Client: My target is a bacterial winged helix-turn-helix transcriptional regulator: MKKQNEIEKALGLDLCPIRTILAQISDKWTLLVIIILGDEELRFAHIAKKIPDISQRMLTQTLRKLERDGLVLRKVTPTVPPRVDYKITTLGKSLFEPLNSMSKWAQDNQAEILASRSKFDQEAEKLKNA

My starting nanobody is: QVQLQESGGGLVQAGGSLRLSCAASGSTSSIYRVGWYRQAPGKQRELVAHSYLGLLTDYADSVKGRFTISRDNAKNTVYLQMNSLKPEDTAVYYCNARTFANVYTAEDYWGQGTQVTVSS

The predicted pose of the binder on its target:
């Protein structure tokens, strides 16, 4: 981790933060957590229940990254024990329009993409057996 | 403004199948969540299924494995495929769409409902 950052700095790649932002918001778990939260305020366990294939560790890491980027707010209510809730911020809500557009594109083109995959896989299998 | 119209309800025998449709019209581009709810006589309206942008679905425990929510974007239509129906599934089924009117507010839109009756 530290060694990777030093390499990026030496190459001047650390001066282009858009790459790191796009990588984080393109992460599978990041997108799912954002859309699950929507306009609701949810506890960790409720988020985990709605994404059954996420690990507890991965959800923790995802929420920390989202909080660090200002996309999610972690709200602590000082009860005994403390209650912790998560909600999307105004900045996080601004991601829904681009996400909706990308989702629509994927759905509209799904048949063509799957057909292309099938053709590619058929040709690769023929070459393997030739 | 979003308008929702359910269809496809009716009478069906236990073990049967039914597909509900919900046609959406108006300002549909701001919808981030669609869903189905149901209400049996004398009971509170309960969640059946949500679909979030087509990327994730969420089902009530009582319908998991039997019901499937899906969407046809070209027709602006959301479906609920209901298989292995039980008399306990008898209810009025409502389509719901949730939008962000802007980054500060969210709005819910509801259809009029369609009756599903499952006989023994």
């Amino acid at each position: 981790m530290k060694k990777q950052n030093e390499i990026e700095k030496a190459l001047g790649l650390d001066l282009c933060p858009i790459r790191t932002i796009l990588a984080q918001i393109s992460d599978k778990w990041t997108l799912l957590v954002i859309i699950i939260l929507g306009d609701e305020e949810l506890r960790f366990a409720h988020i985990a229940k709605k994404i059954p294939d996420i690990s507890q560790r991965m959800l923790t890491q995802t929420l920390r990254k989202l909080e660090r980027d200002g996309l999610v707010l972690r709200k602590v209510t000082p009860t005994v024990p403390p209650r912790v809730d998560y909600k999307i911020t105004t900045l996080g809500k601004s991601l829904f329009e681009p996400l909706n557009s990308m989702s629509k594109w994927a759905q509209d083109n799904q048949a063509e993409i799957l057909a292309s995959r099938s053709k590619f896989d058929q040709e690769a299998e023929k070459l393997k057996n030739a | 403004q979003v308008q929702l119209q359910e269809s496809g309800g009716g009478l069906v025998q236990a073990g049967g199948s039914l597909r509900l449709s919900c046609a959406a019209s108006g300002s549909t581009s701001s919808i981030y969540r669609v869903g189905w709810y149901r209400q049996a006589p004398g009971k509170q309206r309960e969640l059946v299924a949500h679909s979030y942008l087509g990327l994730l679905t969420d089902y009530a425990d009582s319908v998991k494995g039997r019901f499937t929510i899906s969407r046809d974007n070209a027709k602006n239509t959301v479906y609920l495929q209901m298989n292995s129906l039980k008399p306990e599934d008898t209810a009025v089924y409502y389509c719901n769409a949730r939008t962000f009117a802007n980054v500060y507010t969210a709005e819910d839109y509801w259809g009029q409902g369609t009756q599903v009756t499952v006989s023994s």

How does it sit?

Consultant: Every structure and binding effect here is a model's estimate, not a measurement. Numbering is sequential along each chain, not by an antibody scheme. The binder's CDR2 covers the target's helical Leu32, Ile35 and Ile36, while CDR1 and CDR3 meet the target's Phe96 and the loop from Gly38 to Glu40. The binder's Arg33, Asp58 and Arg98 form salt bridges with the target's Glu40, Lys50 and Asp39, respectively.

Client: Does replacing Leu56 with Trp, Arg98 with Asn, Phe100 with Gln and Val103 with Trp leave binding unchanged?

Consultant: No, predicted binding drops sharply, and the candidate has no reliable placement. Asn cannot keep Arg98's salt bridge, Gln is more polar than the ring that lay against the target's Phe96, and either Trp may crowd the interface. The blame cannot be divided.

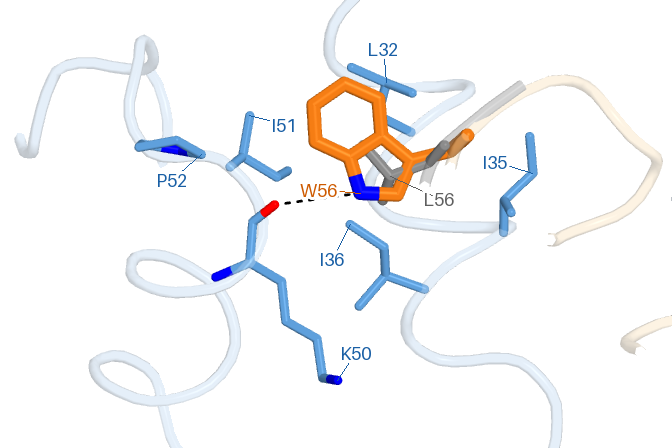
Leu56 to Trp near the target's Leu32 and Ile36, with the old side chain gray, the new one orange and target residues blue. Only one of the repeated predictions is pictured each time, with dashes for its possible hydrogen bonds; the description keeps to bonds found in a majority of the models.

Client: Say what Ser29 to Asn, Tyr52 to Phe, Leu56 to Gln and Arg98 to His do to the interaction.

Consultant: They loosen it greatly in the prediction, leaving the pose uncertain. Gln puts a polar group where Leu56 met the target's Leu32 and Ile36, and mostly neutral His is a poor partner for the target's Asp39. Either could contribute.

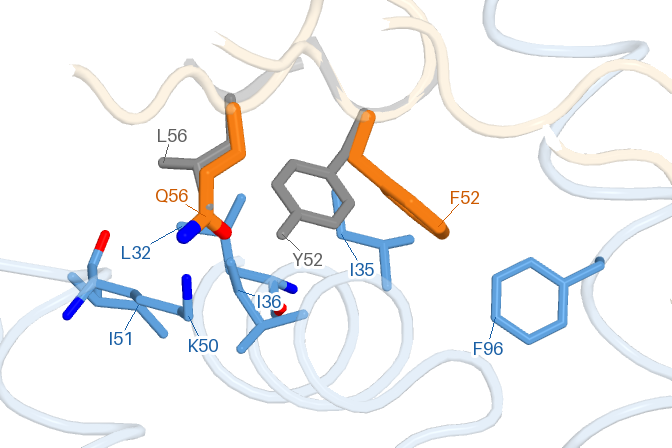
Leu56 to Gln and Tyr52 to Phe, overlaid on the earlier pose near the target's Leu32, Ile35 and Ile36.

Client: Briefly: Leu53 to Ala, Leu56 to Ala, Arg98 to Lys and Ala106 to Gly, and binding?

Consultant: No appreciable predicted effect, so the start remains the working design. Both alanines give up most of their contact, while Lys98 keeps the salt bridge to the target's Asp39. The binder shifts, bringing its Leu55 against the target's Leu32 and its Val103 against the target's Phe96, which may compensate.

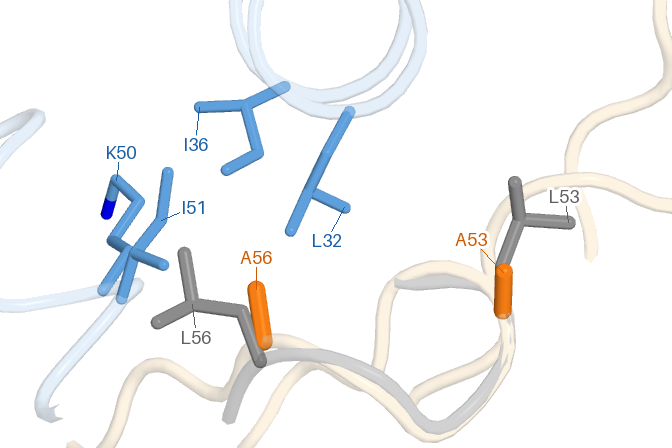
Leu56 to Ala and Leu53 to Ala, with the old binder overlaid on the new pose and the target's Leu32, Ile36 and Lys50 drawn.

Client: What do Phe100 to Trp and Ala106 to Gly, both in CDR3, do to affinity?

Consultant: Nothing meaningful; predicted affinity holds steady, and neither is kept. Trp100 retains the target's Phe96 but leaves its Gly38, Asp39 and Lys93. Gly106 gains a backbone hydrogen bond to that Asp39 as the binder's Tyr32 loses one, plausibly an even trade.

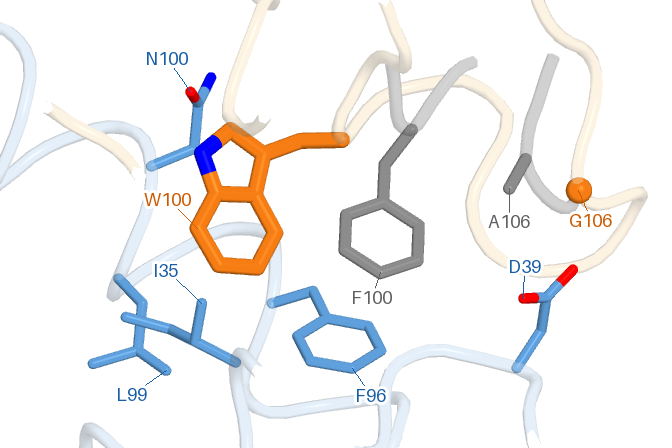
Phe100 to Trp and Ala106 to Gly near the target's Phe96 and Asp39, with the old binder overlaid on the new pose.

Client: Your verdict on Tyr52 to Glu, Gly54 to Val and Tyr104 to Leu: help, hindrance or neither?

Consultant: A major predicted hindrance, with no dependable pose. Gly54 and Tyr104 only grazed the target, whereas Tyr52 rested on its Ile35 and Ile36. A charge against that greasy patch is a likely culprit, though Val54 could also strain CDR2.

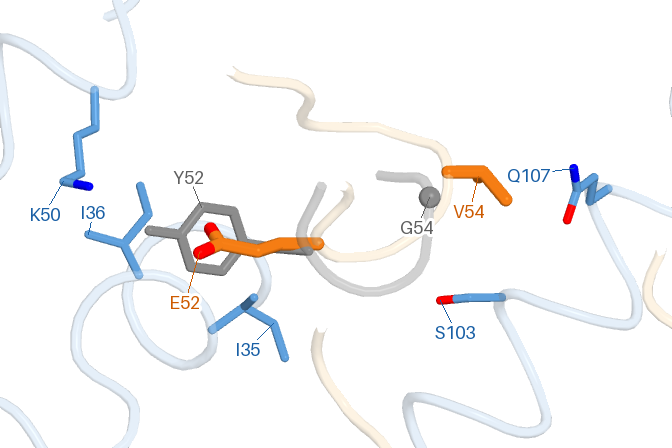
Tyr52 to Glu and Gly54 to Val near the target's Ile35, Ile36 and Gln107.

Client: Does replacing Tyr32 with Ile, Arg33 with Pro and Tyr52 with Ile leave binding unchanged?

Consultant: No, predicted binding falls steeply, and the placement is unresolved. Ile cannot reproduce Tyr32's hydrogen bonds to the target's Asp39, and Pro removes the charge facing its Glu40 while constraining the backbone. Position 52 stays hydrophobic but loses its ring.

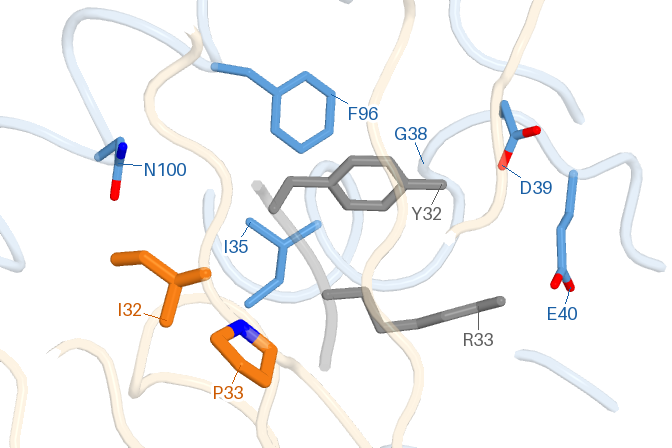
Tyr32 to Ile and Arg33 to Pro, overlaid on the earlier pose near the target's Asp39, Glu40 and Phe96.

Client: Say what Leu53 to Met, Arg98 to Lys, Phe100 to Trp and Ala106 to Gly do to the interaction.

Consultant: They tighten it in the prediction, and this becomes the working design. Met53 keeps the target's Ile35, though not Leu53's other contacts, and Lys98 still pairs with the target's Asp39. Trp100 spreads over the target's Phe96, Glu97 and Asn100, while the binder's Val103 and Tyr104 reach its Phe96 and Lys93, respectively. Trp100 and Gly106 were neutral as a pair, so adding Met53, Lys98 or both seems to matter.

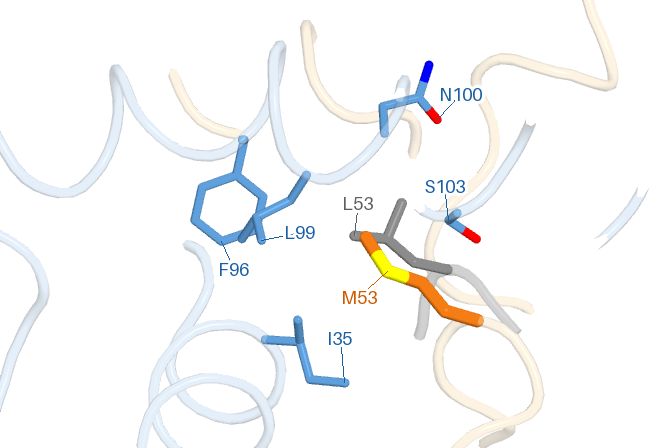
Leu53 to Met beside the target's Ile35, Phe96, Leu99, Asn100 and Ser103.

Client: Briefly: Ser30 to Ala, Tyr32 to Leu and Asp58 to Asn, and binding?

Consultant: They impair predicted binding. Leu32 in the binder loses Tyr's contact with the target's Phe96, and neutral Asn58 trades the salt bridge with the target's Lys50 for a hydrogen bond to its backbone. The binder shifts, and its Arg33 and Asp61 also lose salt bridges, to the target's Glu40 and Lys49. Weaker charge pairing may explain the decline.

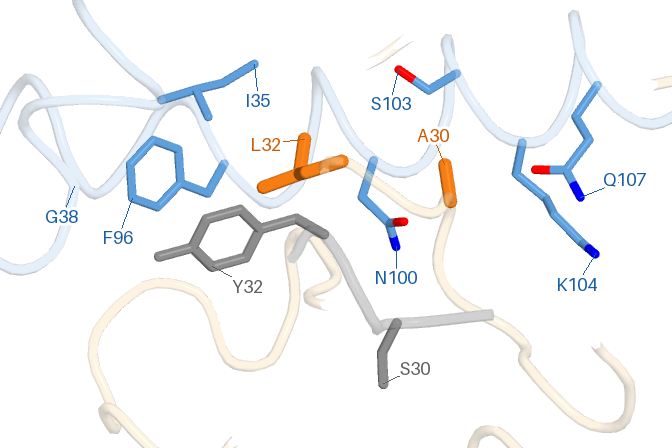
Tyr32 to Leu and Ser30 to Ala near the target's Ile35, Phe96, Asn100 and Gln107.

Client: What do Tyr52 to Phe and Asp58 to Asn, both in CDR2, do to affinity?

Consultant: They lower predicted affinity greatly. Phe52 still covers the target's Ile35 and Ile36, but Asn58 again forfeits the salt bridge, and CDR3 loses contacts with the target's Lys93 and Phe96. The missing hydroxyl may matter too, though the contacts don't show how.

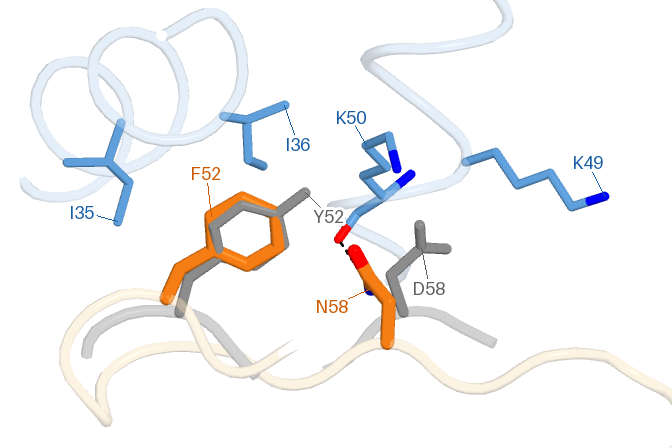
Tyr52 to Phe and Asp58 to Asn beside the target's Ile35, Ile36, Lys49 and Lys50.

Client: Would you call Leu55 to Met and Asp108 to Ser a help, a hindrance or neither?

Consultant: A predicted help, and both enter the working design. Leu55 touched the target's Ile35; the longer, flexible Met reaches its Leu32 instead. Position 108 makes no lasting contact either way, but losing its negative charge could act indirectly, so Met55 cannot take sole credit.

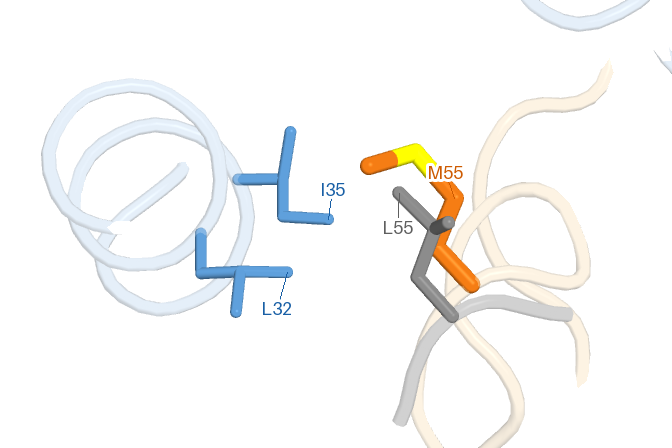
Leu55 to Met beside the target's Leu32 and Ile35.

Client: Does replacing Tyr32 with Trp, Val103 with Ile and Glu107 with Tyr leave binding unchanged?

Consultant: No, predicted binding goes up, and the working design takes all three. Trp32 adds the target's Gly38 to its Phe96 contact, and Ile103 extends from the target's Lys93 and Phe96 to its Gly38 and Asp39. The binder's Met53 now meets that Phe96 too. Larger hydrophobic side chains probably fill this area more fully; Tyr107 stays clear of the target.

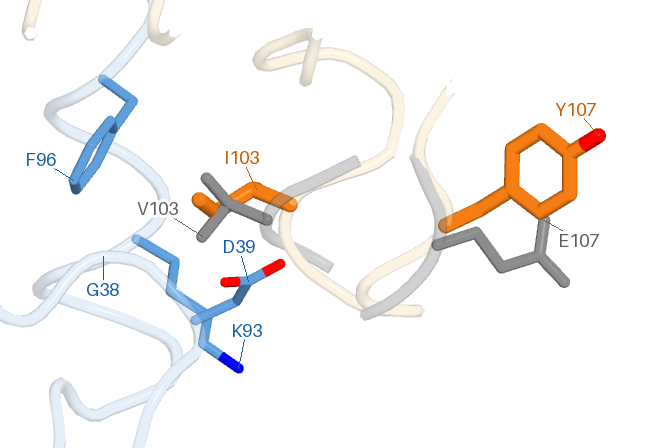
Val103 to Ile and Glu107 to Tyr, with the target's Gly38, Asp39, Lys93 and Phe96.

Client: Say what Ser30 to Tyr, Ile31 to Thr, Tyr52 to Asn and Met53 to Ile do to the interaction.

Consultant: They loosen it severely in the prediction, and no trustworthy pose emerges. Met53 has been nestling among the target's Ile35, Phe96, Leu99, Asn100 and Ser103, where branched Ile may fit badly. Small, polar Asn52 is also unlikely to cover the target's isoleucines.

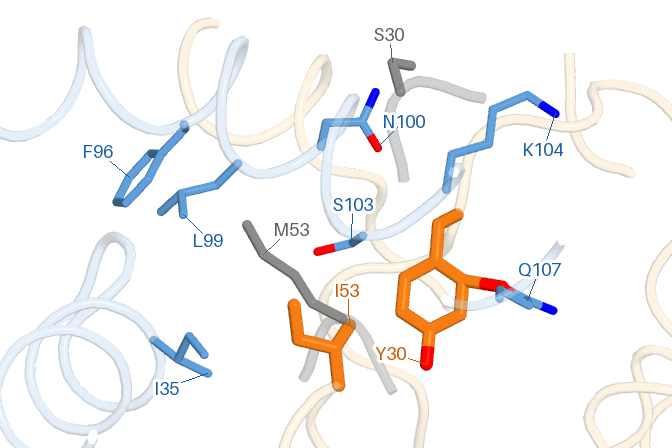
Met53 to Ile and Ser30 to Tyr near the target's Ile35, Phe96, Leu99 and Asn100.

Client: Briefly: Ile31 to Val, Arg33 to Leu, Tyr52 to Ser and Asp58 to Glu, and binding?

Consultant: They badly impair predicted binding, leaving the placement in doubt. Val31 and Glu58 are conservative, so I suspect Leu33, which cannot pair with the target's Glu40, and Ser52, which has no ring for its Ile35 and Ile36.

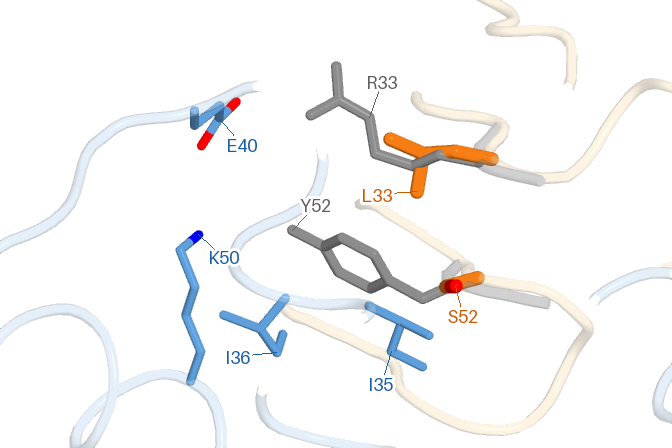
Tyr52 to Ser and Arg33 to Leu, overlaid on the earlier pose near the target's Ile35, Ile36 and Glu40.

Client: What do Trp32 to Tyr, Met53 to Ser, Gly54 to Phe and Trp100 to Phe do to affinity?

Consultant: They lower predicted affinity substantially. Tyr32 and Phe100 keep the tryptophans' partners, but Ser53 only brushes the target's Ile35, losing Met's broad contact and backbone hydrogen bonds to the target's Ser103 and Gln107. Phe54 reaches the target's Leu32 and Ile35, apparently without compensating.

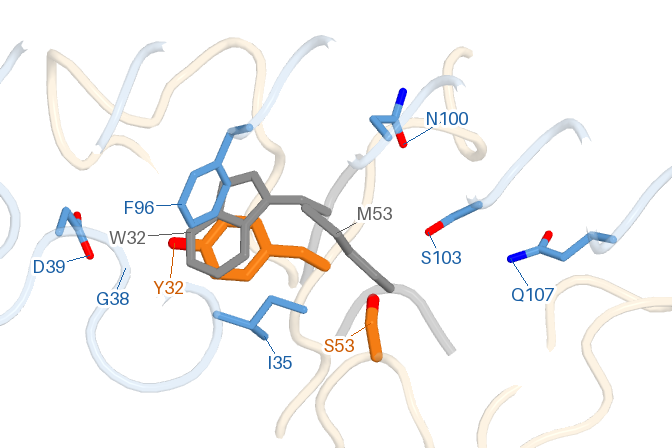
Met53 to Ser and Trp32 to Tyr near the target's Ile35, Gly38, Phe96 and Ser103.

Client: Your verdict on Arg33 to Tyr, Asp58 to Glu and Tyr104 to Phe: help, hindrance or neither?

Consultant: A large predicted hindrance. Glu58 still pairs with the target's Lys50, but the binder's Arg33 and Asp61 salt bridges disappear. Phe104 stays against the target's Thr90 and Lys93 yet lacks the hydroxyl to bond with the backbone of its Ser94. These polar losses probably add up.

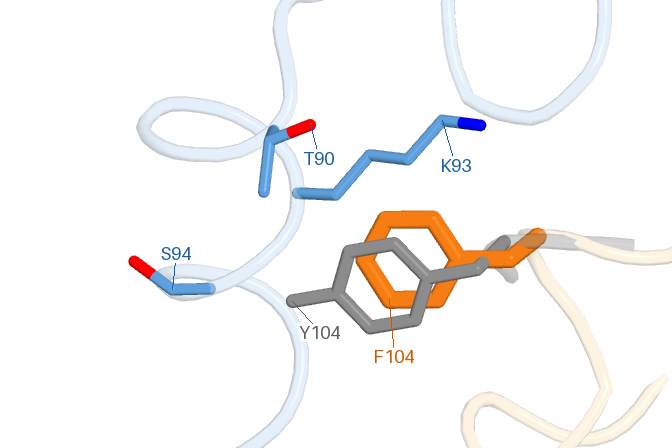
Tyr104 to Phe beside the target's Thr90, Lys93 and Ser94.

Client: Which design comes out best?

Consultant: The working design, with Trp32, Met53, Met55, Lys98, Trp100, Ile103, Gly106, Tyr107 and Ser108. Its interface is confidently modelled, and its predicted binding is far better than the start's: QVQLQESGGGLVQAGGSLRLSCAASGSTSSIWRVGWYRQAPGKQRELVAHSYMGMLTDYADSVKGRFTISRDNAKNTVYLQMNSLKPEDTAVYYCNAKTWANIYTGYSYWGQGTQVTVSS

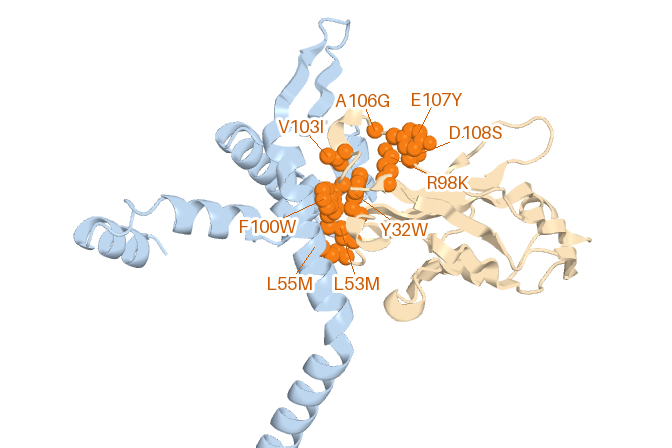
The final complex, with the target pale blue, the binder pale orange and side chains that differ from the start as orange spheres.

Client: What does this target want from a binder?

Consultant: The predictions favor hydrophobic cover ringed by matched charges. Around the target's Phe96, that means large aromatics at binder positions 32 and 100, Ile at 103 and flexible Met at 53. Over the target's Ile35 and Ile36, they favor Tyr52 and Met55. At the rim, they favor Arg33 facing the target's Glu40, a positive residue at 98 facing its Asp39, Asp58 and Asp61 facing its Lys50 and Lys49, and Tyr104 bonding to its Ser94.

Avoid neutralizing those charges or replacing Tyr52: every candidate lacking that Tyr fares far worse in prediction, even with Phe. Be wary of shrinking Met53 or enlarging Gly54. Since replacements always come in groups, each preference remains an inference.